Reshaping a minibinder for the alanine-rich helix of an RNA 2',3'-cyclic phosphodiesterase

One lysine stands out at this site. It sits on a target helix that otherwise offers the binder mostly alanine, valine and a threonine, so a single positive charge rises from a surface of small, largely nonpolar side chains. The target is an RNA 2',3'-cyclic phosphodiesterase from Kouleothrix, and the stretch used may be one domain of it. Every structure and every outcome described here was computed by a structure prediction model; no assay measured any of them.

Target sequence: MDTYRLFIAAPLPATVKAALVVAQQRFRRGGAPIKWAAPETMHLTLRFLGETAPNLLPALSAAIGQACAAFRAFRLSLTQIGAFPNLRQPTVVWAGVGGDTTTLTQLAAALDPSLAALGFTSERRPFRPHLTLGRARREATPTAIERLGDLLRALPQLPPIEWEIHEIMLFRSELRPAGAIYSAIAAYRLQDE

Starting minibinder, 63 residues: EPTVEEVRAMSREERNALYQDVEDEVERELGGREPSFAIIRELALAMLAGELTLEVAREIAER

The lysine is Lys17 of the target, and in the starting model Glu34, in a loop of the binder, formed a salt bridge with it. Two binder helices did most of the remaining work. On helix 2, Arg12, Asn16, Tyr19, Val22 and Glu23 faced the target's Pro13, Ala14, Thr15, Pro160 and Ile161. On helix 3, Phe37, Ile40, Leu43, Ala44, Met47 and Leu48 lay along the target helix from Ala14 to Val22, with Pro39 at one edge. Each variant below was compared with the baseline, meaning the best design up to that point.

Variant 1. Two substitutions on helix 2 were made together: proline in place of Arg12, which rested against the target's Pro160, and asparagine in place of Glu23, which touched Pro13 and Ala14 and hydrogen-bonded to Thr15 and to the backbone of Ala14 and Thr15. The pair was predicted to be beneficial, and this variant became the baseline. Pro12 kept only a marginal contact with Pro160. Asn23 retained all the hydrogen bonds and touched Pro13 and Thr15, while the binder's Asn16 gained a contact with Glu162. The two effects could not be separated here, and the contacts alone did not explain the gain.

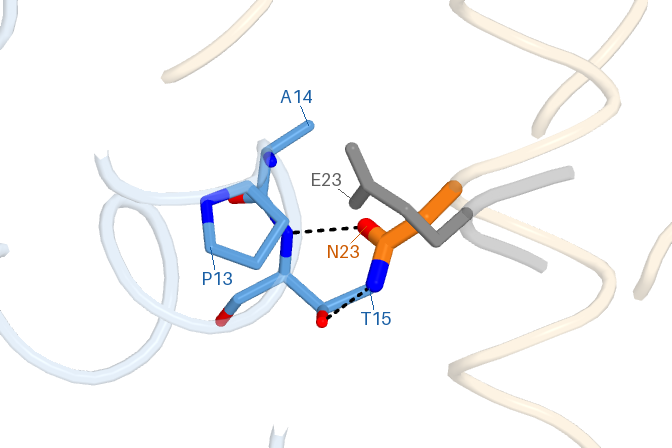
Asparagine in place of the binder's Glu23, near Pro13, Ala14 and Thr15 of the target; the old side chain is gray, the new one orange and the target's residues blue. Here and below, any dashes link polar atoms that lie close in one sampled model; a bond that most other predictions lack is treated as absent in the text.

Variant 2. Glutamate in place of Asn23 restored the original residue at that position while leaving Pro12 alone. Asn23 had been hydrogen-bonding to Thr15 and to the backbone of Ala14 and Thr15. The modelled interface deteriorated, and the baseline stayed as it was. Glu23 made the same hydrogen bonds and also touched Ala14, though the binder's Met47 lost its contact with Thr15. As the bonding was equivalent, the preference may reflect asparagine's smaller size or lack of charge.

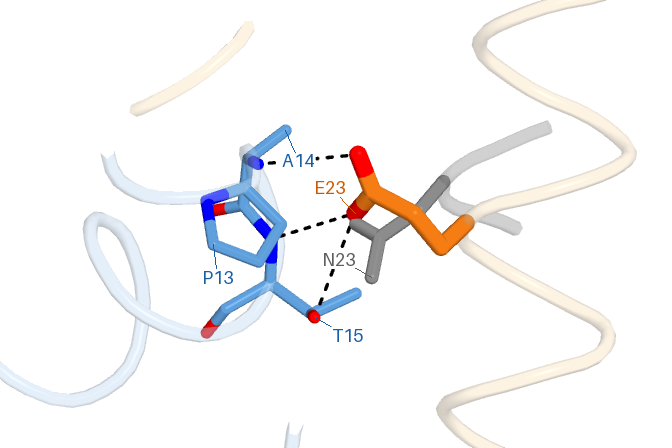
Glutamate in place of the binder's Asn23, with Pro13, Ala14 and Thr15 of the target.

Variant 3. Tyrosine in place of Val22, which touched Thr15 from helix 2, was combined with phenylalanine in place of Pro35, a loop residue only marginally in contact with Ala14. The combination was predicted to be strongly deleterious, and the baseline was retained. The model no longer placed the binder reliably, so there were no new contacts to interpret. Both substitutions added a bulky ring beside small target residues, which may have been hard to accommodate, but neither could be singled out.

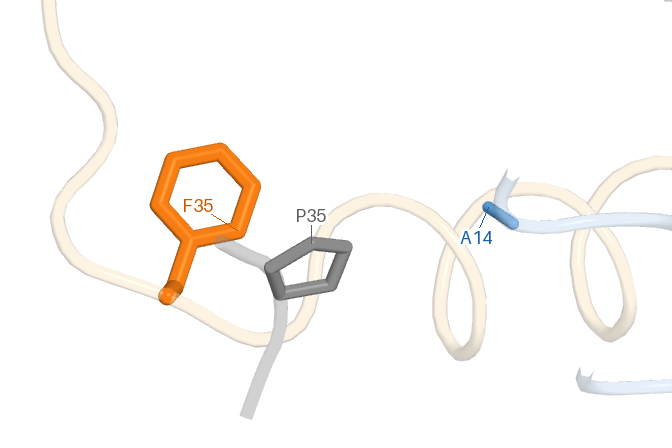
Phenylalanine in place of the binder's Pro35, near the target's Ala14, with the variant laid onto the earlier design's pose.

Variant 4. Phenylalanine took the place of Met47, the helix 3 residue that touched Thr15, Ala18 and Ala19. This was predicted to be severely damaging, and the baseline did not change. The binding arrangement could not be modelled with confidence. A likely reason is that a rigid ring adapts less readily than methionine's flexible chain to a surface of small side chains.

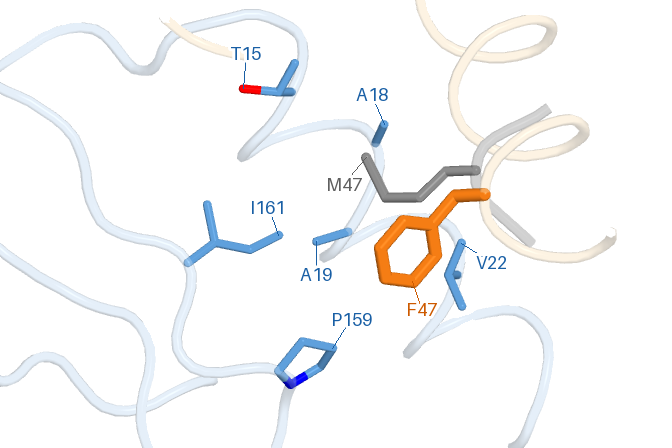
Phenylalanine in place of the binder's Met47, with Thr15, Ala18, Ala19, Val22, Pro159 and Ile161 of the target.

Variant 5. Leucine in place of Asn23, the hydrogen-bonding residue of helix 2, was paired with aspartate in place of Phe37, which lay against Pro39 at the start of helix 3. The modelled interface deteriorated, and the baseline was kept. The binder settled in a different pose: Leu23 came only marginally near Gln25 and Arg28, while Asp37 touched Val22 and formed a salt bridge with Arg26. Leucine's side chain cannot hydrogen-bond, which probably contributed, but the share of each substitution remained unknown.

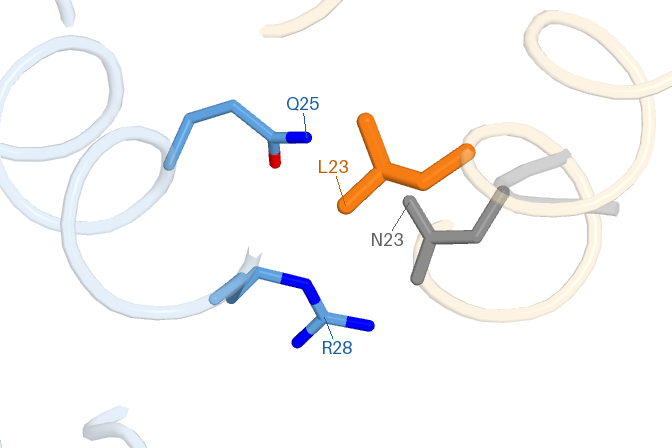
Leucine in place of the binder's Asn23, near Gln25 and Arg28 of the target, with the old binder laid onto the new pose.

Variant 6. Tyrosine in place of Gln20, which had slight contact with Arg75, was joined by valine in place of Leu48, which touched Val22 from helix 3. Together they were predicted to be strongly deleterious, leaving the baseline in place. No dependable pose emerged, so the contacts offered no explanation and the loss could not be assigned to either residue.

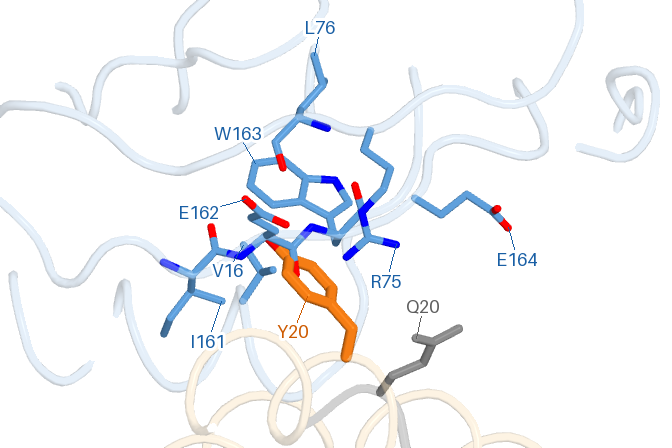
Tyrosine in place of the binder's Gln20, with Val16, Arg75, Leu76, Ile161, Glu162, Trp163 and Glu164 of the target, the variant laid onto the earlier design's pose.

Variant 7. Aspartate replaced Leu48, the helix 3 residue in contact with Val22. The substitution was predicted to be advantageous, and the variant became the new baseline. Asp48 still touched Val22 and added a salt bridge with the target's Arg26. The attraction between opposite charges is the likely source of the gain.

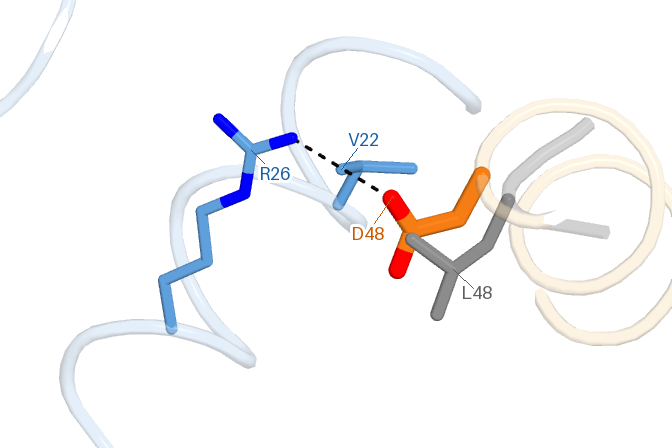
Aspartate in place of the binder's Leu48, with Val22 and Arg26 of the target.

Variant 8. Two neighbours on helix 2 changed: arginine in place of Gln20, which lay at the margin of Arg75, and glutamate in place of Asp21, which had no steady contact with the target. The modelled interface improved, and this variant was carried forward as the baseline. The contacts did not show why. Arg20 sat close to Arg75, a pairing of like charges that would not be expected to help, and Glu21 still had no steady target contact.

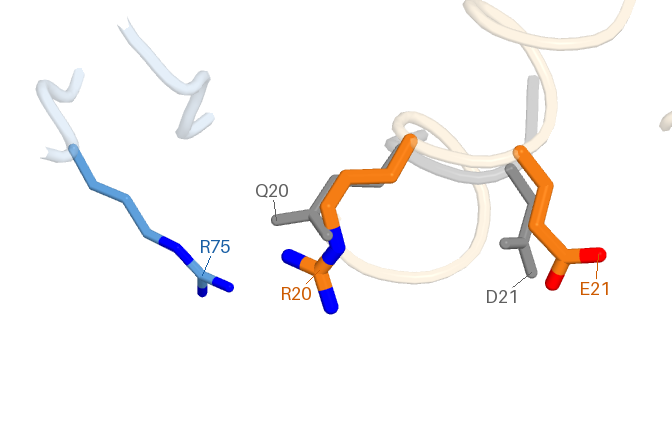
Arginine in place of the binder's Gln20 and glutamate in place of its Asp21, with the target's Arg75.

Variant 9. Tyrosine in place of Asn23, with its hydrogen bonds to Thr15 and to the backbone of Ala14 and Thr15, was combined with proline in place of Glu34, the partner of Lys17. The modelled interface deteriorated greatly, and the baseline stood. The prediction gave no trustworthy pose. Proline carries no charge to pair with Lys17, a plausible part of the loss, although the tyrosine may have mattered as much.

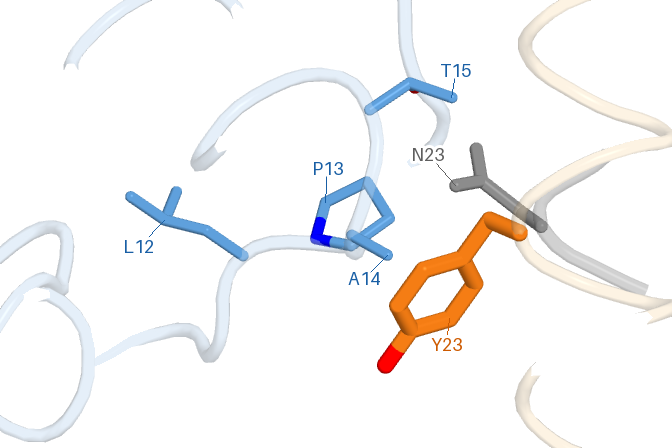
Tyrosine in place of the binder's Asn23, with Leu12, Pro13, Ala14 and Thr15 of the target, the variant laid onto the earlier design's pose.

Variant 10. On helix 3, glutamine in place of Ala44, which touched Ala18 and Val21, accompanied methionine in place of Leu45, which made no steady contact. The pair was predicted to be highly damaging, so the baseline was unchanged. Gln44 touched Ala18 and Val22, and Met45 still had no steady contact. Elsewhere, Arg20 gained a salt bridge with Glu162 and Ile40 a contact with Ala18, but Glu27 came near the like-charged Glu167. Asn16 lost Ile161, Met47 lost Ala19, and the backbone of Phe37 lost its hydrogen bond to Glu40. A larger, polar side chain at position 44 probably suited these nonpolar neighbours poorly.

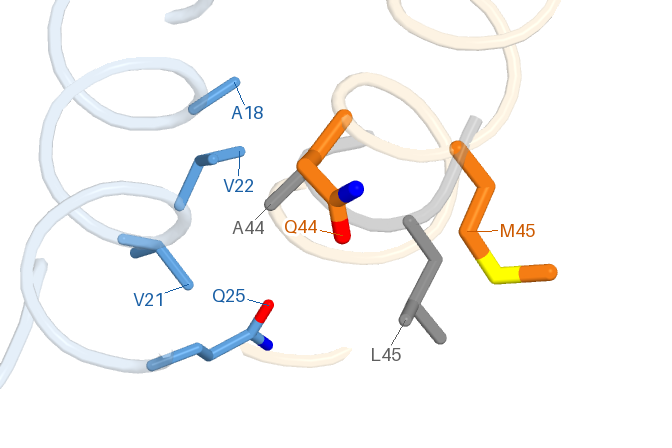
Glutamine in place of the binder's Ala44 and methionine in place of its Leu45, with Ala18, Val21, Val22 and Gln25 of the target.

Variant 11. Valine was placed at position 44 instead of Ala44, which touched Ala18 and Val21. It was predicted to be strongly deleterious, and the baseline held. Val44 kept both contacts and added Val22, yet Asp48 lost its contact with Val22 and the backbone hydrogen bond from Phe37 to Glu40 disappeared. Since valine is nonpolar like alanine, its extra bulk is the likelier problem.

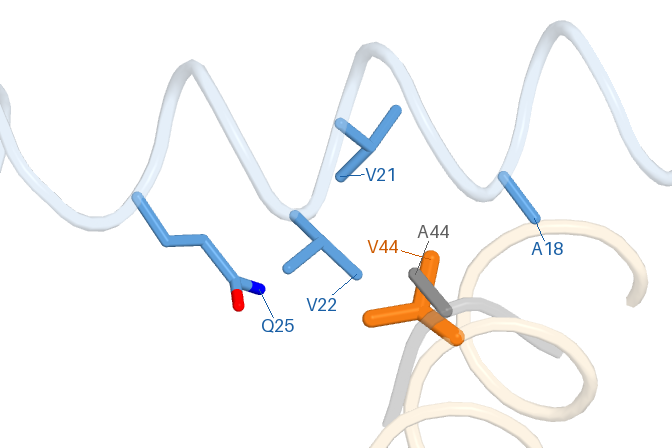
Valine in place of the binder's Ala44, with Ala18, Val21, Val22 and Gln25 of the target.

Variant 12. Phenylalanine in place of Asn23, the residue hydrogen-bonded to Thr15 and to the backbone of Ala14 and Thr15, came with isoleucine in place of Phe37, which touched Pro39 and made a backbone hydrogen bond to Glu40. The model judged the combination far worse than the baseline, which remained in use. Phe23 touched Ala14, Thr15 and Ala18, and Ile37 touched Pro39 and Glu40. Pro35, Ile40 and Leu45 gained contacts with Ala14, Ala18 and Gln25 respectively, but Asn16 lost its contact with Glu162 and its hydrogen bond to that residue's backbone, and Tyr19 lost Thr15. Phenylalanine's side chain could not replace asparagine's hydrogen bonds, a probable part of the cost.

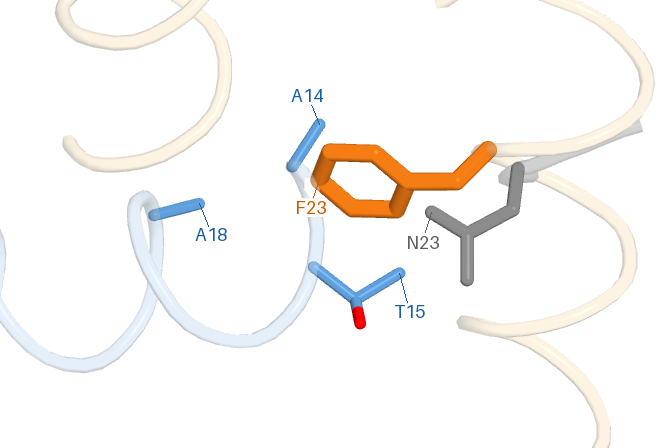
Phenylalanine in place of the binder's Asn23, with Ala14, Thr15 and Ala18 of the target, the old binder laid onto the new pose.

Variant 13. Methionine was substituted for Tyr19, the helix 2 residue in contact with Thr15 and Ile161. The modelled interface deteriorated markedly, and the baseline persisted. Met19 touched Ile161 but no longer Thr15, and the backbone hydrogen bond from Phe37 to Glu40 was lost. Methionine lacks tyrosine's broad aromatic ring, which may explain the reduced contact.

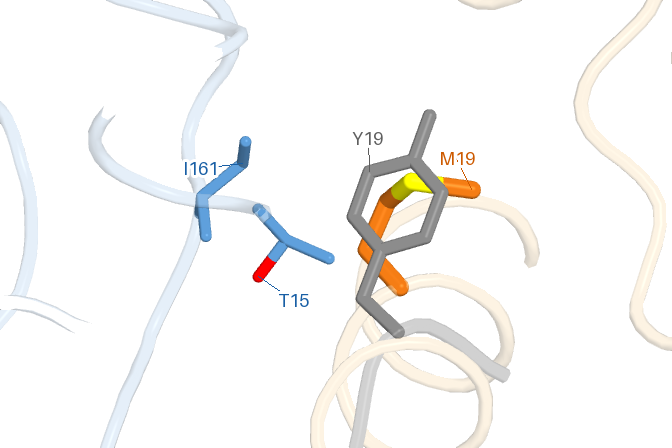
Methionine in place of the binder's Tyr19, with Thr15 and Ile161 of the target.

Variant 14. Tyrosine in place of Asn23, again the residue bonded to Thr15 and the Ala14 and Thr15 backbone, was paired with valine in place of Asp48, which in this baseline touched Val22 and formed a salt bridge with Arg29. The result was predicted to be severely deleterious, and the baseline was not replaced. The binder could not be positioned with confidence. Valine cannot form a salt bridge, which may have contributed, but the two substitutions were not tested apart.

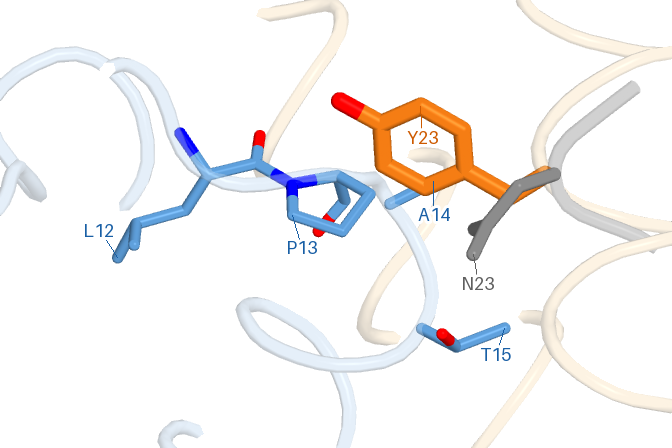
Tyrosine in place of the binder's Asn23, with Leu12, Pro13, Ala14 and Thr15 of the target, the variant laid onto the earlier design's pose.

Variant 15. Tyrosine in place of Arg20, which lay near the like-charged Arg75, was combined with tryptophan in place of Leu43, a helix 3 residue at the margin of Ala14 and Ala18. This was predicted to be highly damaging, and the baseline survived. The pose shifted. Tyr20 now touched Val21, Gln24, Arg28 and Pro39, with hydrogen bonds to Gln24 and the backbone of Ala37, while Trp43 touched Ala18. These added contacts did not explain the poor result, though they belonged to a different arrangement.

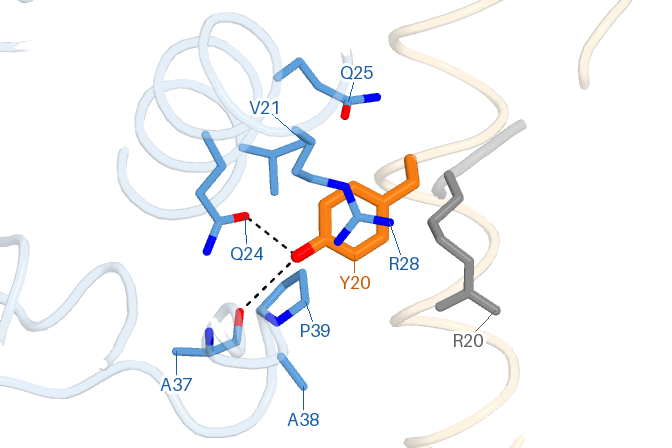
Tyrosine in place of the binder's Arg20, with Val21, Gln24, Gln25, Arg28, Ala37, Ala38 and Pro39 of the target, the old binder laid onto the new pose.

Variant 16. Lysine replaced Asn23, which touched Pro13 and Thr15 and hydrogen-bonded to Thr15 and to the backbone of Ala14 and Thr15. It was predicted to be strongly deleterious, and the baseline was left intact. No reliable pose was obtained. Lysine is longer than asparagine and positively charged, and either property may have been unsuitable here.

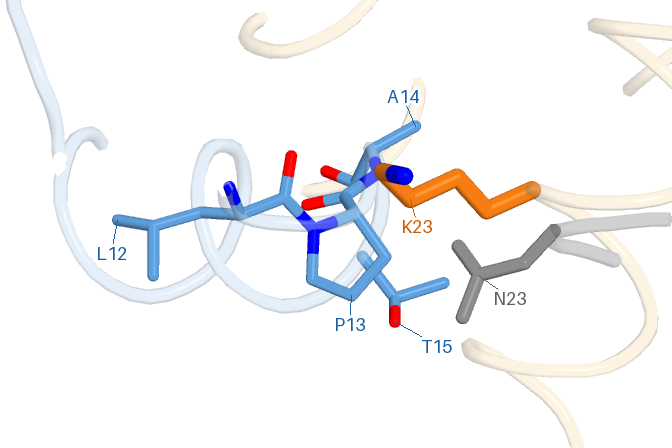
Lysine in place of the binder's Asn23, with Leu12, Pro13, Ala14 and Thr15 of the target, the variant laid onto the earlier design's pose.

Variant 17. Leucine in place of Val26, marginally in contact with Ala14, was joined by alanine in place of Ser36, a loop residue at the edge of Glu40. The modelled interface deteriorated, and the baseline was kept. Leu26 remained marginal to Ala14, Ala36 had no steady contact, and the backbone of Phe37 lost its hydrogen bond to Glu40. These small changes did not clearly account for the result.

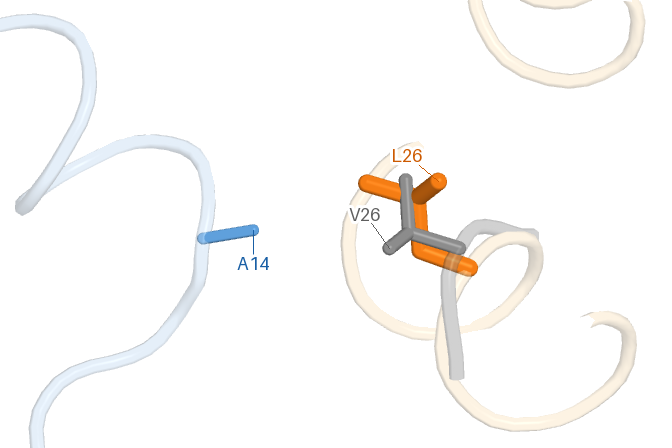
Leucine in place of the binder's Val26, near the target's Ala14.

The overall best was therefore variant 8, which carried Pro12, Arg20, Glu21, Asn23 and Asp48. It was predicted to be far better than the starting design, with a confidently modelled interface.

Final minibinder: EPTVEEVRAMSPEERNALYREVNDEVERELGGREPSFAIIRELALAMDAGELTLEVAREIAER

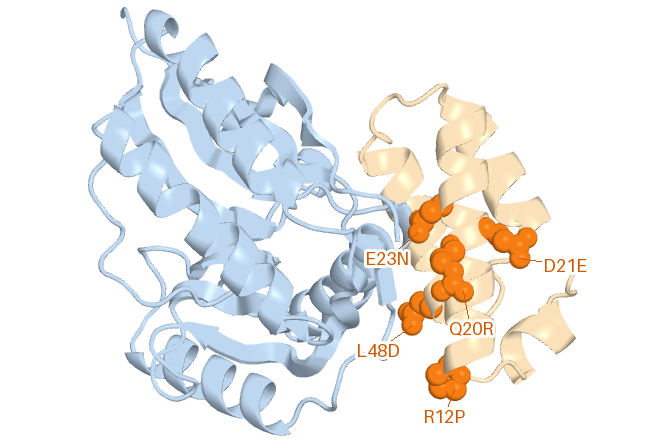
The whole final complex, with the target in pale blue, the binder in pale orange and the side chains that differ from the start as orange spheres.

What this target wants from a binder, as far as the predictions go, is a close fit to small side chains, with polar groups at a few chosen points. At position 23, they favor asparagine, which hydrogen-bonds to Thr15 and the nearby backbone. Glutamate and lysine each fared worse as single changes, and leucine, tyrosine and phenylalanine appeared only in losing pairs.

Along the target helix, the predictions favor alanine at position 44, against Ala18 and Val21, and flexible methionine at 47. Added bulk at 44 and a ring at 47 are best avoided. Tyrosine is favored at 19, where it spans Thr15 and Ile161.

Charge appears useful at the edges. Aspartate at 48 improved on leucine, pairing with Arg26 at first and with Arg29 in the final model; valine there failed only in combinations. Glu34 pairs with Lys17 and seems worth keeping, although its one replacement was tested alongside another change. The same doubt applies to Phe37 against Pro39 and to Val22 against Thr15. Asn16 and Ile40 make contacts in the final model but were never varied.

Arginine at 20 came with a second change and has no clear contact to justify it, while tyrosine there failed in two different pairs. The broader lesson the predictions favor is to judge a substitution by the whole interface, since several variants gained contacts and still ranked worse.